# A nanobody against the sensory rhodopsin transducer

The starting design was a nanobody (VHH) of 116 residues, modelled against a surface made mostly of loops on the bacterial sensory rhodopsin transducer. Every structure and binding outcome described here was computed, and none was measured.

Target sequence: MNDNNGKLQWVFPDCELPPAGDSLLEGHESIIVLNMNATKATVEFTLYFADQEPIGTISAEVEGERVRCFRLDNPEHLNGYIVPRETQYAVKLVSDVPVVVQYGRLDTRQTNMAFYTTMGLSV

Starting design: QLQLVESGGGLVQAGGSLRLSCTASGSTYSEGWFRQGPGKEREFVAYIYVSRGTTYYADSVKGRFTISRDNAKNTLYLQMNSLKSEDTAVYYCAAYPESDPSKLVWGKGTRVTVSS

In silico complex, binder last:
């Protein structure tokens, strides 16, 4: 379903949780979900790996007219799932109402930090 | 293969405290505690990344439970204070080994019973 409030499915094929690094800023990943609807959004994450079966059924909510930042280094945000660091994976996010989603990754292993964001592919 | 051995479980009254321990047989990248209550699915409790000591907690235990690590003893701890009956569960230690950081390894668990 396409409408003014976003899309129902978002895919980020290039995810990797960096180590915390050595700087004051810790390395991390975030998936940010904007819910512009009046009603709550229920979202499900599926993680795809190069050498193991996908991990699915990671469910979460974003209240109506709110933004929520999911930190991939924080298992509480992923219903207890622990993302392995320094491991290539992809994320599919499915929502029961249209949302807008952004992925970000901050790698702080070097003094000149690397920051990467994308809107991925929405369908 | 990495082995994890939990200890410190037991019977305690509501409002009481316990400290769980988990000794690892090898080097780990990160370690944590999970629990499974009667008739429930296993749930996240607390997690620590070994190198910087960054910690995370389930909302249900924040302020009551503290995860920590003694690096010299290769031992993970969970200090559980202000225990409630809903904390009754088998508590499992879990870790990502340094030798294979993509596969989470589990201990056999230690039982905690909180009586009213």
């Amino acid at each position: 379903m396409n409408d003014n409030n976003g899309k129902l499915q978002w895919v980020f094929p290039d995810c990797e949780l960096p180590p915390a690094g050595d700087s004051l800023l810790e390395g991390h990943e975030s998936i940010i979900v904007l819910n512009m609807n009046a009603t709550k959004a229920t979202v499900e994450f599926t993680l795809y790996f190069a050498d193991q079966e996908p991990i699915g059924t990671i469910s979460a909510e974003v209240e109506g007219e709110r933004v929520r930042c999911f930190r991939l280094d924080n298992p509480e945000h992923l219903n207890g799932y622990i993302v392995p660091r320094e491991t290539q994976y992809a994320v599919k996010l499915v929502s029961d109402v249209p949302v807008v989603v952004q992925y970000g990754r901050l790698d702080t292993r070097q003094t000149n930090m690397a920051f990467y964001t994308t809107m991925g592919l929405s369908v | 293969q990495l082995q994890l051995v939990e200890s410190g479980g037991g019977l305690v009254q509501a409002g009481g405290s316990l400290r769980l321990s988990c000794t690892a047989s090898g080097s780990t990248y990160s370690e944590g505690w999970f629990r499974q209550g009667p008739g429930k699915e296993r749930e996240f409790v607390a997690y620590i990344y070994v190198s910087r000591g960054t910690t995370y907690y389930a909302d249900s235990v924040k302020g009551r439970f503290t995860i920590s690590r003694d690096n010299a003893k290769n031992t993970l701890y969970l200090q559980m204070n202000s225990l409630k009956s809903e904390d009754t569960a088998v508590y499992y230690c879990a870790a990502y080994p340094e030798s294979d950081p993509s596969k989470l390894v589990w201990g056999k668990g230690t039982r905690v019973t909180v009586s009213s």

Residues are numbered sequentially along each chain, without an antibody numbering scheme. In and around the binder's second hypervariable loop (CDR2), R52 hydrogen-bonded to the backbone of target A20, G21 and S23 and formed a salt bridge with target E26, which also accepted a hydrogen bond from binder T54. Binder Y56 lay along target D73, N74 and P75, while binder D59 sat against the similarly charged target E76.

Binder F34, Y47 and Y96 gathered around target I82, and binder F44 covered target P75, E76 and G80. Target R85 was met by binder Y29 and Y49. Each variant was compared with the baseline, meaning the best design up to that point.

## The CDR2 side of the interface

Should the binder carry Y56Q, the prediction ran, its affinity would fall steeply. Y56 had hydrogen-bonded to target D73 and rested against D73, N74 and P75, whereas the variant could not be placed reliably. Glutamine can form hydrogen bonds but lacks a broad ring, which suggested that a polar group alone was not enough here.

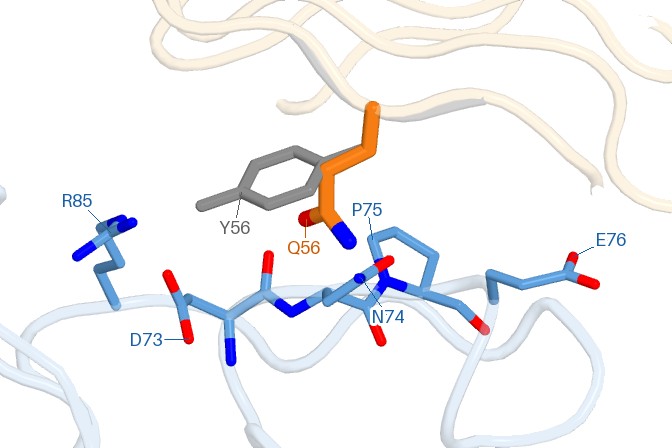
Y56Q laid onto the earlier pose near target D73, N74 and P75, with the old side chain gray, the new one orange and target residues blue. Throughout, dashed lines are the polar contacts of just the one model drawn; a bond that most other predictions lack is treated as absent in the text.

It was through R52N that the binder was next modified, and its predicted affinity fell. Arginine had reached the backbone of target A20, G21 and S23 while pairing with E26. No dependable pose emerged with asparagine, which is neutral and was probably too short to span the same distance.

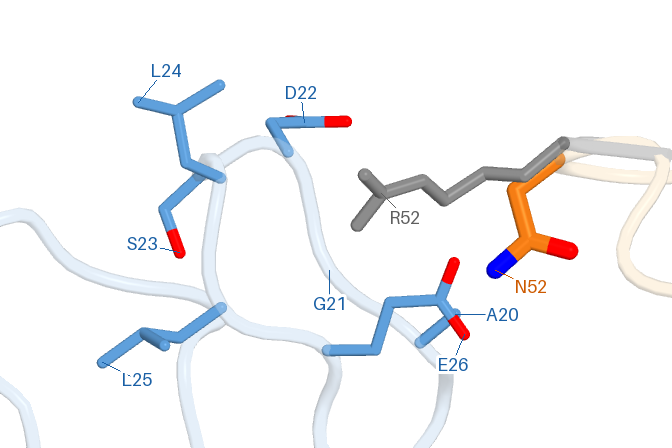
R52N superimposed on the earlier pose, beside the target stretch from A20 to E26.

Once Y56H was introduced, the nanobody became a far weaker binder in the prediction. Its position on the target was uncertain, so new contacts could not be assigned. Histidine is aromatic, but its smaller, more polar ring may have been unable to cover target D73 to P75 as tyrosine had.

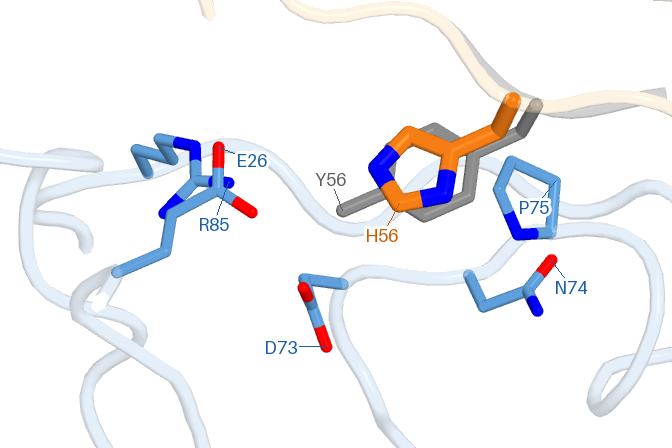
Y56H with target D73, N74, P75 and R85.

The modelled interface after Y56K was plausibly much less stable. Lysine might seem a good partner for acidic target D73 and E76, yet the variant found no convincing pose. A positive charge on a flexible chain apparently could not substitute for the packing of the tyrosine ring.

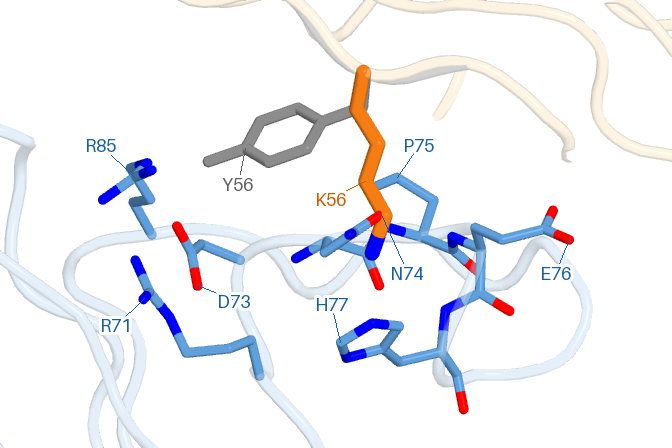
Y56K laid onto the earlier pose, near target D73, N74, P75 and E76.

R52Y, the calculation suggested, might render the binder far less potent at binding than the baseline. Tyrosine is large and can donate a hydrogen bond, but it has neither the charge that complemented target E26 nor the fan of donors that met the loop backbone. With no trustworthy pose for the variant, that explanation remained an inference.

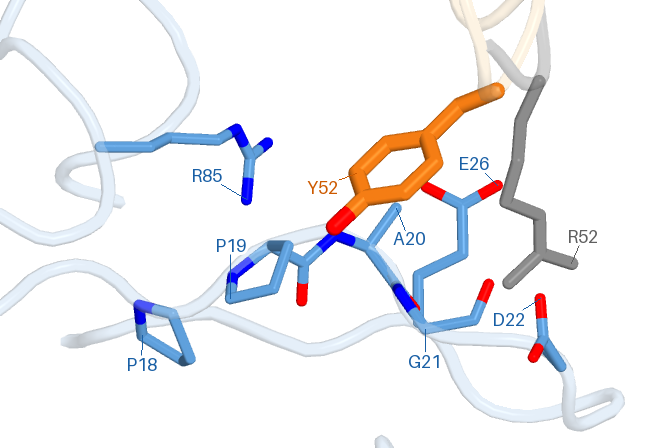
R52Y superimposed on the earlier pose, with target P19, A20, G21, D22 and E26.

Should the binder carry Y49I, its affinity was expected to drop sharply. Y49 had lain against target R85, and the isoleucine variant had no well-defined placement. A flat aromatic face suits an arginine side chain, and a shorter, branched hydrocarbon probably made a poor substitute. The starting design remained the baseline.

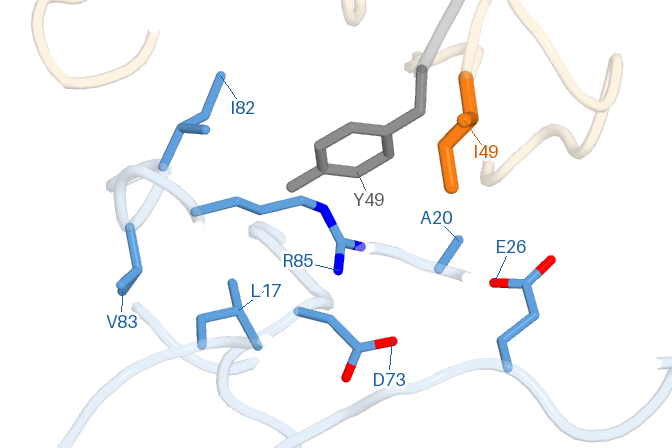
Y49I among target L17, A20, D73 and R85.

## The CDR1 edge

It was through Y29Q that the first hypervariable loop was altered, and predicted affinity rose. Tyrosine had leaned on target R85, whereas glutamine only grazed target E86. These contacts did not explain the gain. Y29Q was carried forward into the new baseline.

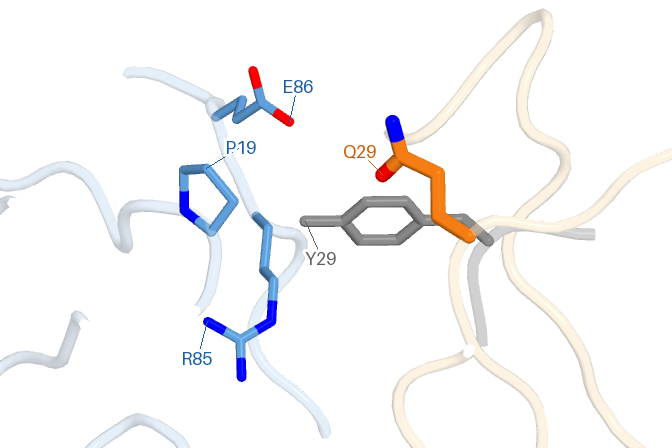
Y29Q near target P19, R85 and E86.

Once S30G was added, the design was predicted to be a tighter binder. Neither serine nor glycine kept a steady contact with the target, so the effect was probably indirect. Glycine permits backbone angles that other residues disfavor, and it may have let the loop settle more comfortably. The baseline now carried both Y29Q and S30G.

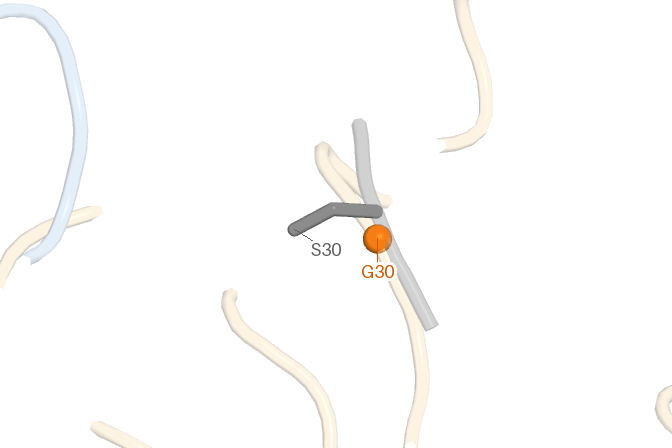
S30G in the binder, with no target residue close enough to be drawn.

## The tyrosines facing target D73 to R85

After Y49N, the computed interface was plausibly far less stable. In this baseline, Y49 both hydrogen-bonded to the backbone of target D73 and packed against R85. Asparagine lost the hydrogen bond and merely brushed target A20 and R85. Like isoleucine, it appeared to lack the reach and flat surface needed here.

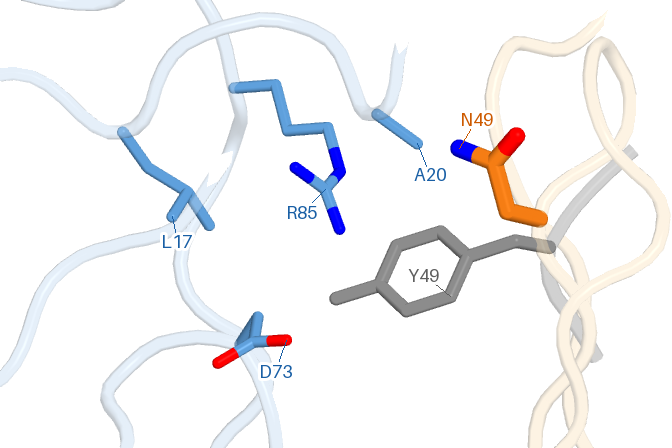
Y49N with target L17, A20, D73 and R85.

Y56I was predicted to render the binder much less potent at binding than the baseline. Y56 now rested on target N74, P75 and E76, without its earlier hydrogen bond to D73, and the variant could not be positioned with confidence. The result suggested that hydrophobicity alone could not replace the shape of the ring.

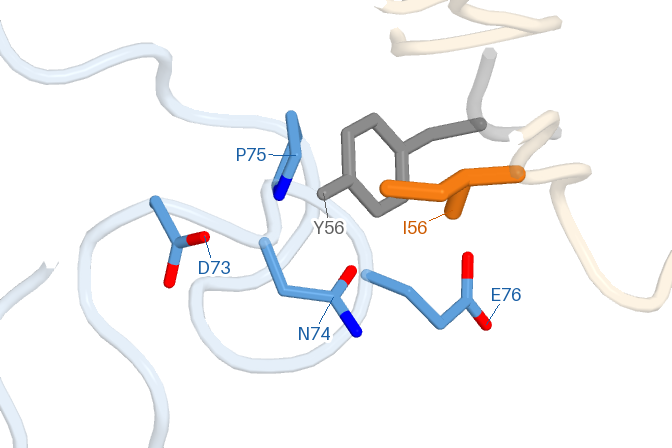
Y56I beside target D73, N74, P75 and E76.

Should the binder carry Y47R, its computed affinity would fall a long way. Y47, on the strand leading into CDR2, had packed against target I82, and no reliable arrangement was found with arginine. Bringing a charge into the aromatic cluster around that nonpolar side chain was a likely cost. None of these replacements was kept.

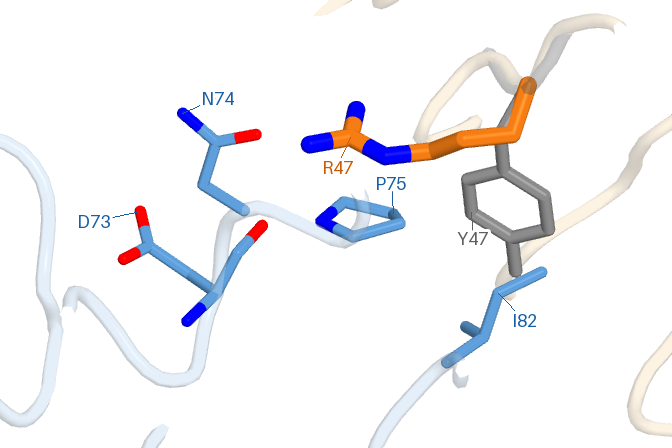
Y47R laid onto the earlier pose, near target P75 and I82.

## The target loops around G21 and P84

The binder was again modified through R52Y, this time alongside Q29 and G30, and its predicted affinity fell. Tyrosine lay against target P19, A20, G21 and D22, but arginine's backbone hydrogen bonds and its contact with E26 were gone. Binder Y49 also lost its hydrogen bond to target D73. New hydrogen bonds, from binder Y56 to target R85 and from the backbone of binder D59 to target E76, apparently did not compensate.

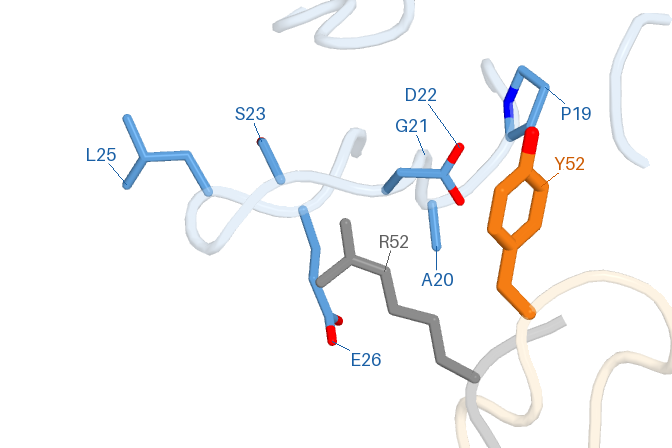
R52Y with target P19, A20, G21, D22 and E26.

Once P101A was introduced into CDR3, the modelled binder was neither appreciably tighter nor weaker. Proline had skimmed target P84, R85 and T87, while alanine settled against P84, and the backbone of binder D59 gained a hydrogen bond to target E76. The proline ring seemed to contribute little that alanine could not, and the baseline kept P101.

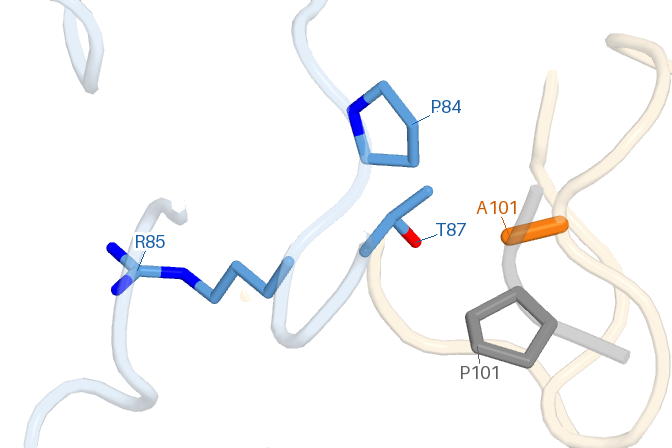
P101A near target P84, R85 and T87.

The predicted interface after R52N, made in this same baseline, was plausibly far less stable. Asparagine made only glancing contact with target A20, G21 and E26 and formed none of arginine's hydrogen bonds to the loop, consistent with its shorter reach. Binder Y56 gained a hydrogen bond to the backbone of target D73, and binder Y96 gained contact with target V83, but these seemed insufficient to offset the loss.

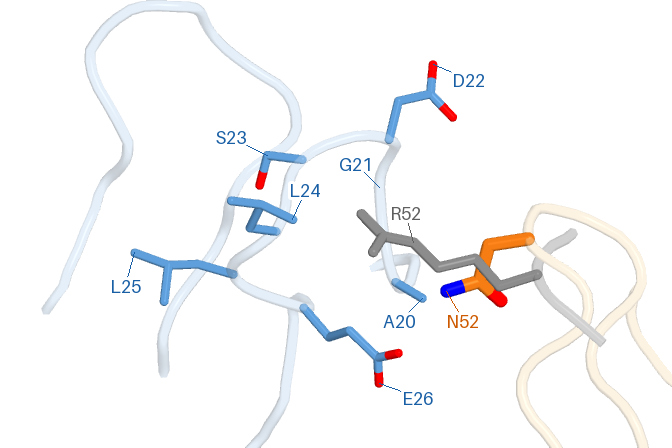
R52N beside target A20, G21, S23 and E26.

Q29Y, which restored the original residue, might by the calculation render the binder more potent at binding than the baseline. In the baseline, Q29 had come to pack against target R85 and hydrogen-bond to its backbone, and tyrosine did the same. Elsewhere, binder Y96 gained packing with target V83, and binder S102 with target T87. Binder R52 lost its packing against target A20, and the S102 backbone lost a hydrogen bond to target Q52.

Glutamine had thus been preferred beside S30, and tyrosine beside G30. One reading is that glycine let the loop present the ring more favorably, although the contacts did not establish this. Q29Y was carried forward.

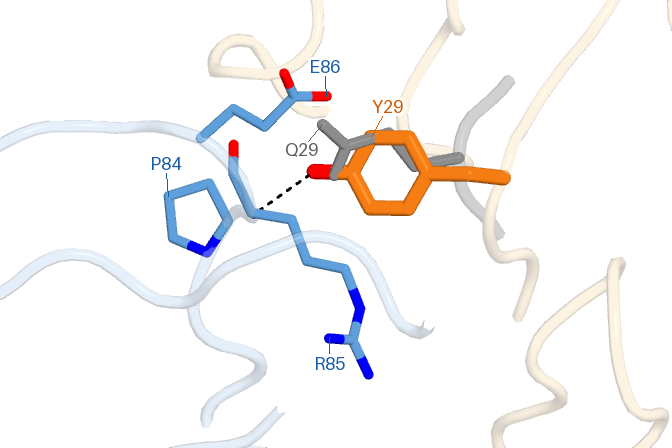
Q29Y with target P84, R85 and E86.

## CDR2 and its flanking strands

Should this baseline carry Y56V, its affinity was predicted to fall greatly. Tyrosine had covered target N74, P75 and E76, while the valine variant had no credible pose. Valine is small and branches close to the backbone, so it probably could not extend over that surface.

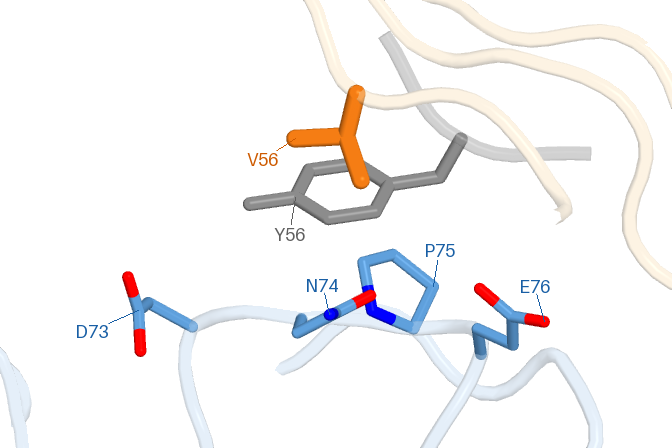
Y56V beside target D73, N74, P75 and E76.

It was through R52F that CDR2 was then changed, and computed affinity fell sharply. Arginine had still been hydrogen-bonded to the backbone of target A20, G21 and S23 and in contact with E26. The variant's placement was unresolved, but a phenylalanine side chain has no donor or charge to offer such a polar site, which may account for the decline.

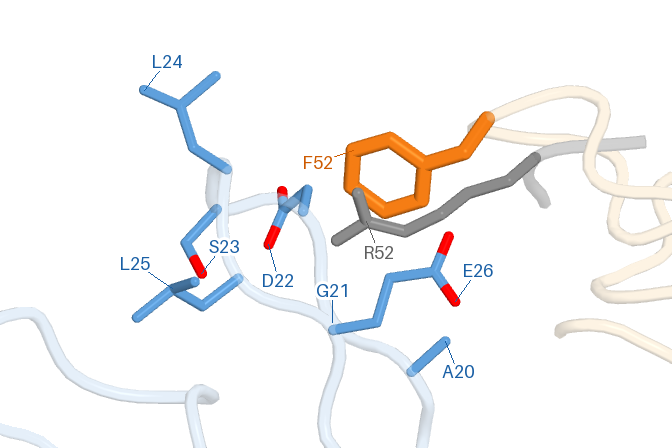
R52F near target A20, G21, S23 and E26.

Once Y47F was introduced, the nanobody was modelled as a much weaker binder. The replacement removed only a hydroxyl group, yet the variant could not be placed securely. Y47's one steady contact had been packing against target I82, which phenylalanine could in principle also supply, so the contacts left this result unexplained. The baseline stayed as it was.

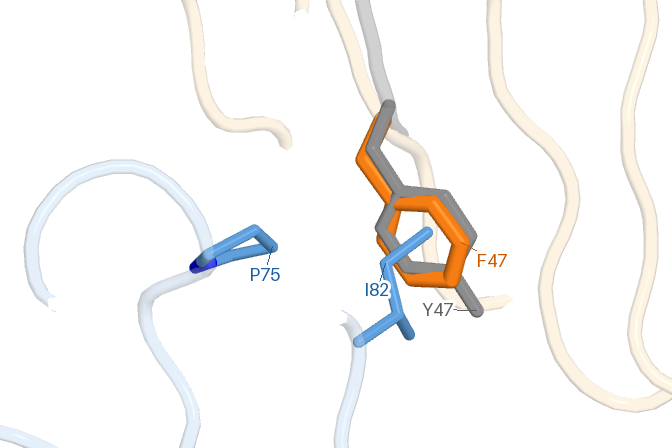
Y47F with target P75 and I82.

## The whole interface

The best design overall was the baseline reached with Q29Y.

Final design: QLQLVESGGGLVQAGGSLRLSCTASGSTYGEGWFRQGPGKEREFVAYIYVSRGTTYYADSVKGRFTISRDNAKNTLYLQMNSLKSEDTAVYYCAAYPESDPSKLVWGKGTRVTVSS

It was predicted to bind far better than the starting design, and its interface was modelled with confidence. Because position 29 had returned to tyrosine, S30G was the only net replacement, and the gain traced to a residue with no steady target contact. In the final model, target E76 formed a hydrogen bond with the backbone of binder Y57 and a salt bridge with binder K62, in place of its initial contact with acidic D59.

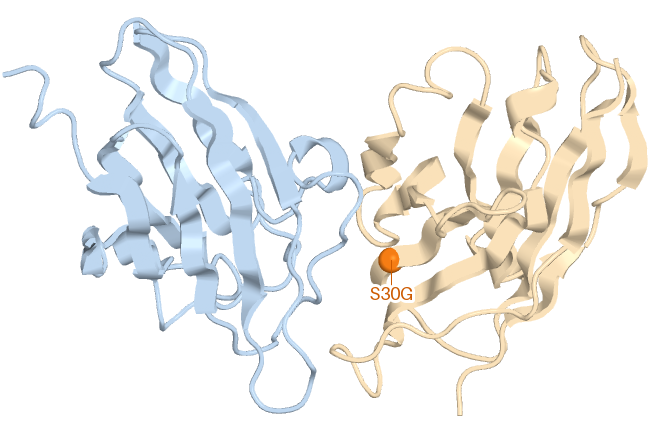
The final complex, with the target pale blue, the binder pale orange and the position that differs from the start, G30, marked in orange spheres.

Against this target, the predictions favored a largely aromatic binding face together with a long, positively charged hydrogen-bond donor. Binder R52 filled the latter role at the target loop from A20 to E26, where asparagine, tyrosine and phenylalanine all fared worse. Tyrosine was favored at binder position 56 over target N74 to E76, at position 49 between target D73 and R85, and at position 47 against target I82. Binder F34, F44 and Y96 completed the cluster around I82, although they were never varied.

In CDR1, the predictions favored glycine at position 30 and, with it, tyrosine at position 29, while position 101 in CDR3 accepted proline or alanine. They argued against shortening or neutralizing R52 and against exchanging Y47, Y49 or Y56, even for a residue as similar as phenylalanine at position 47.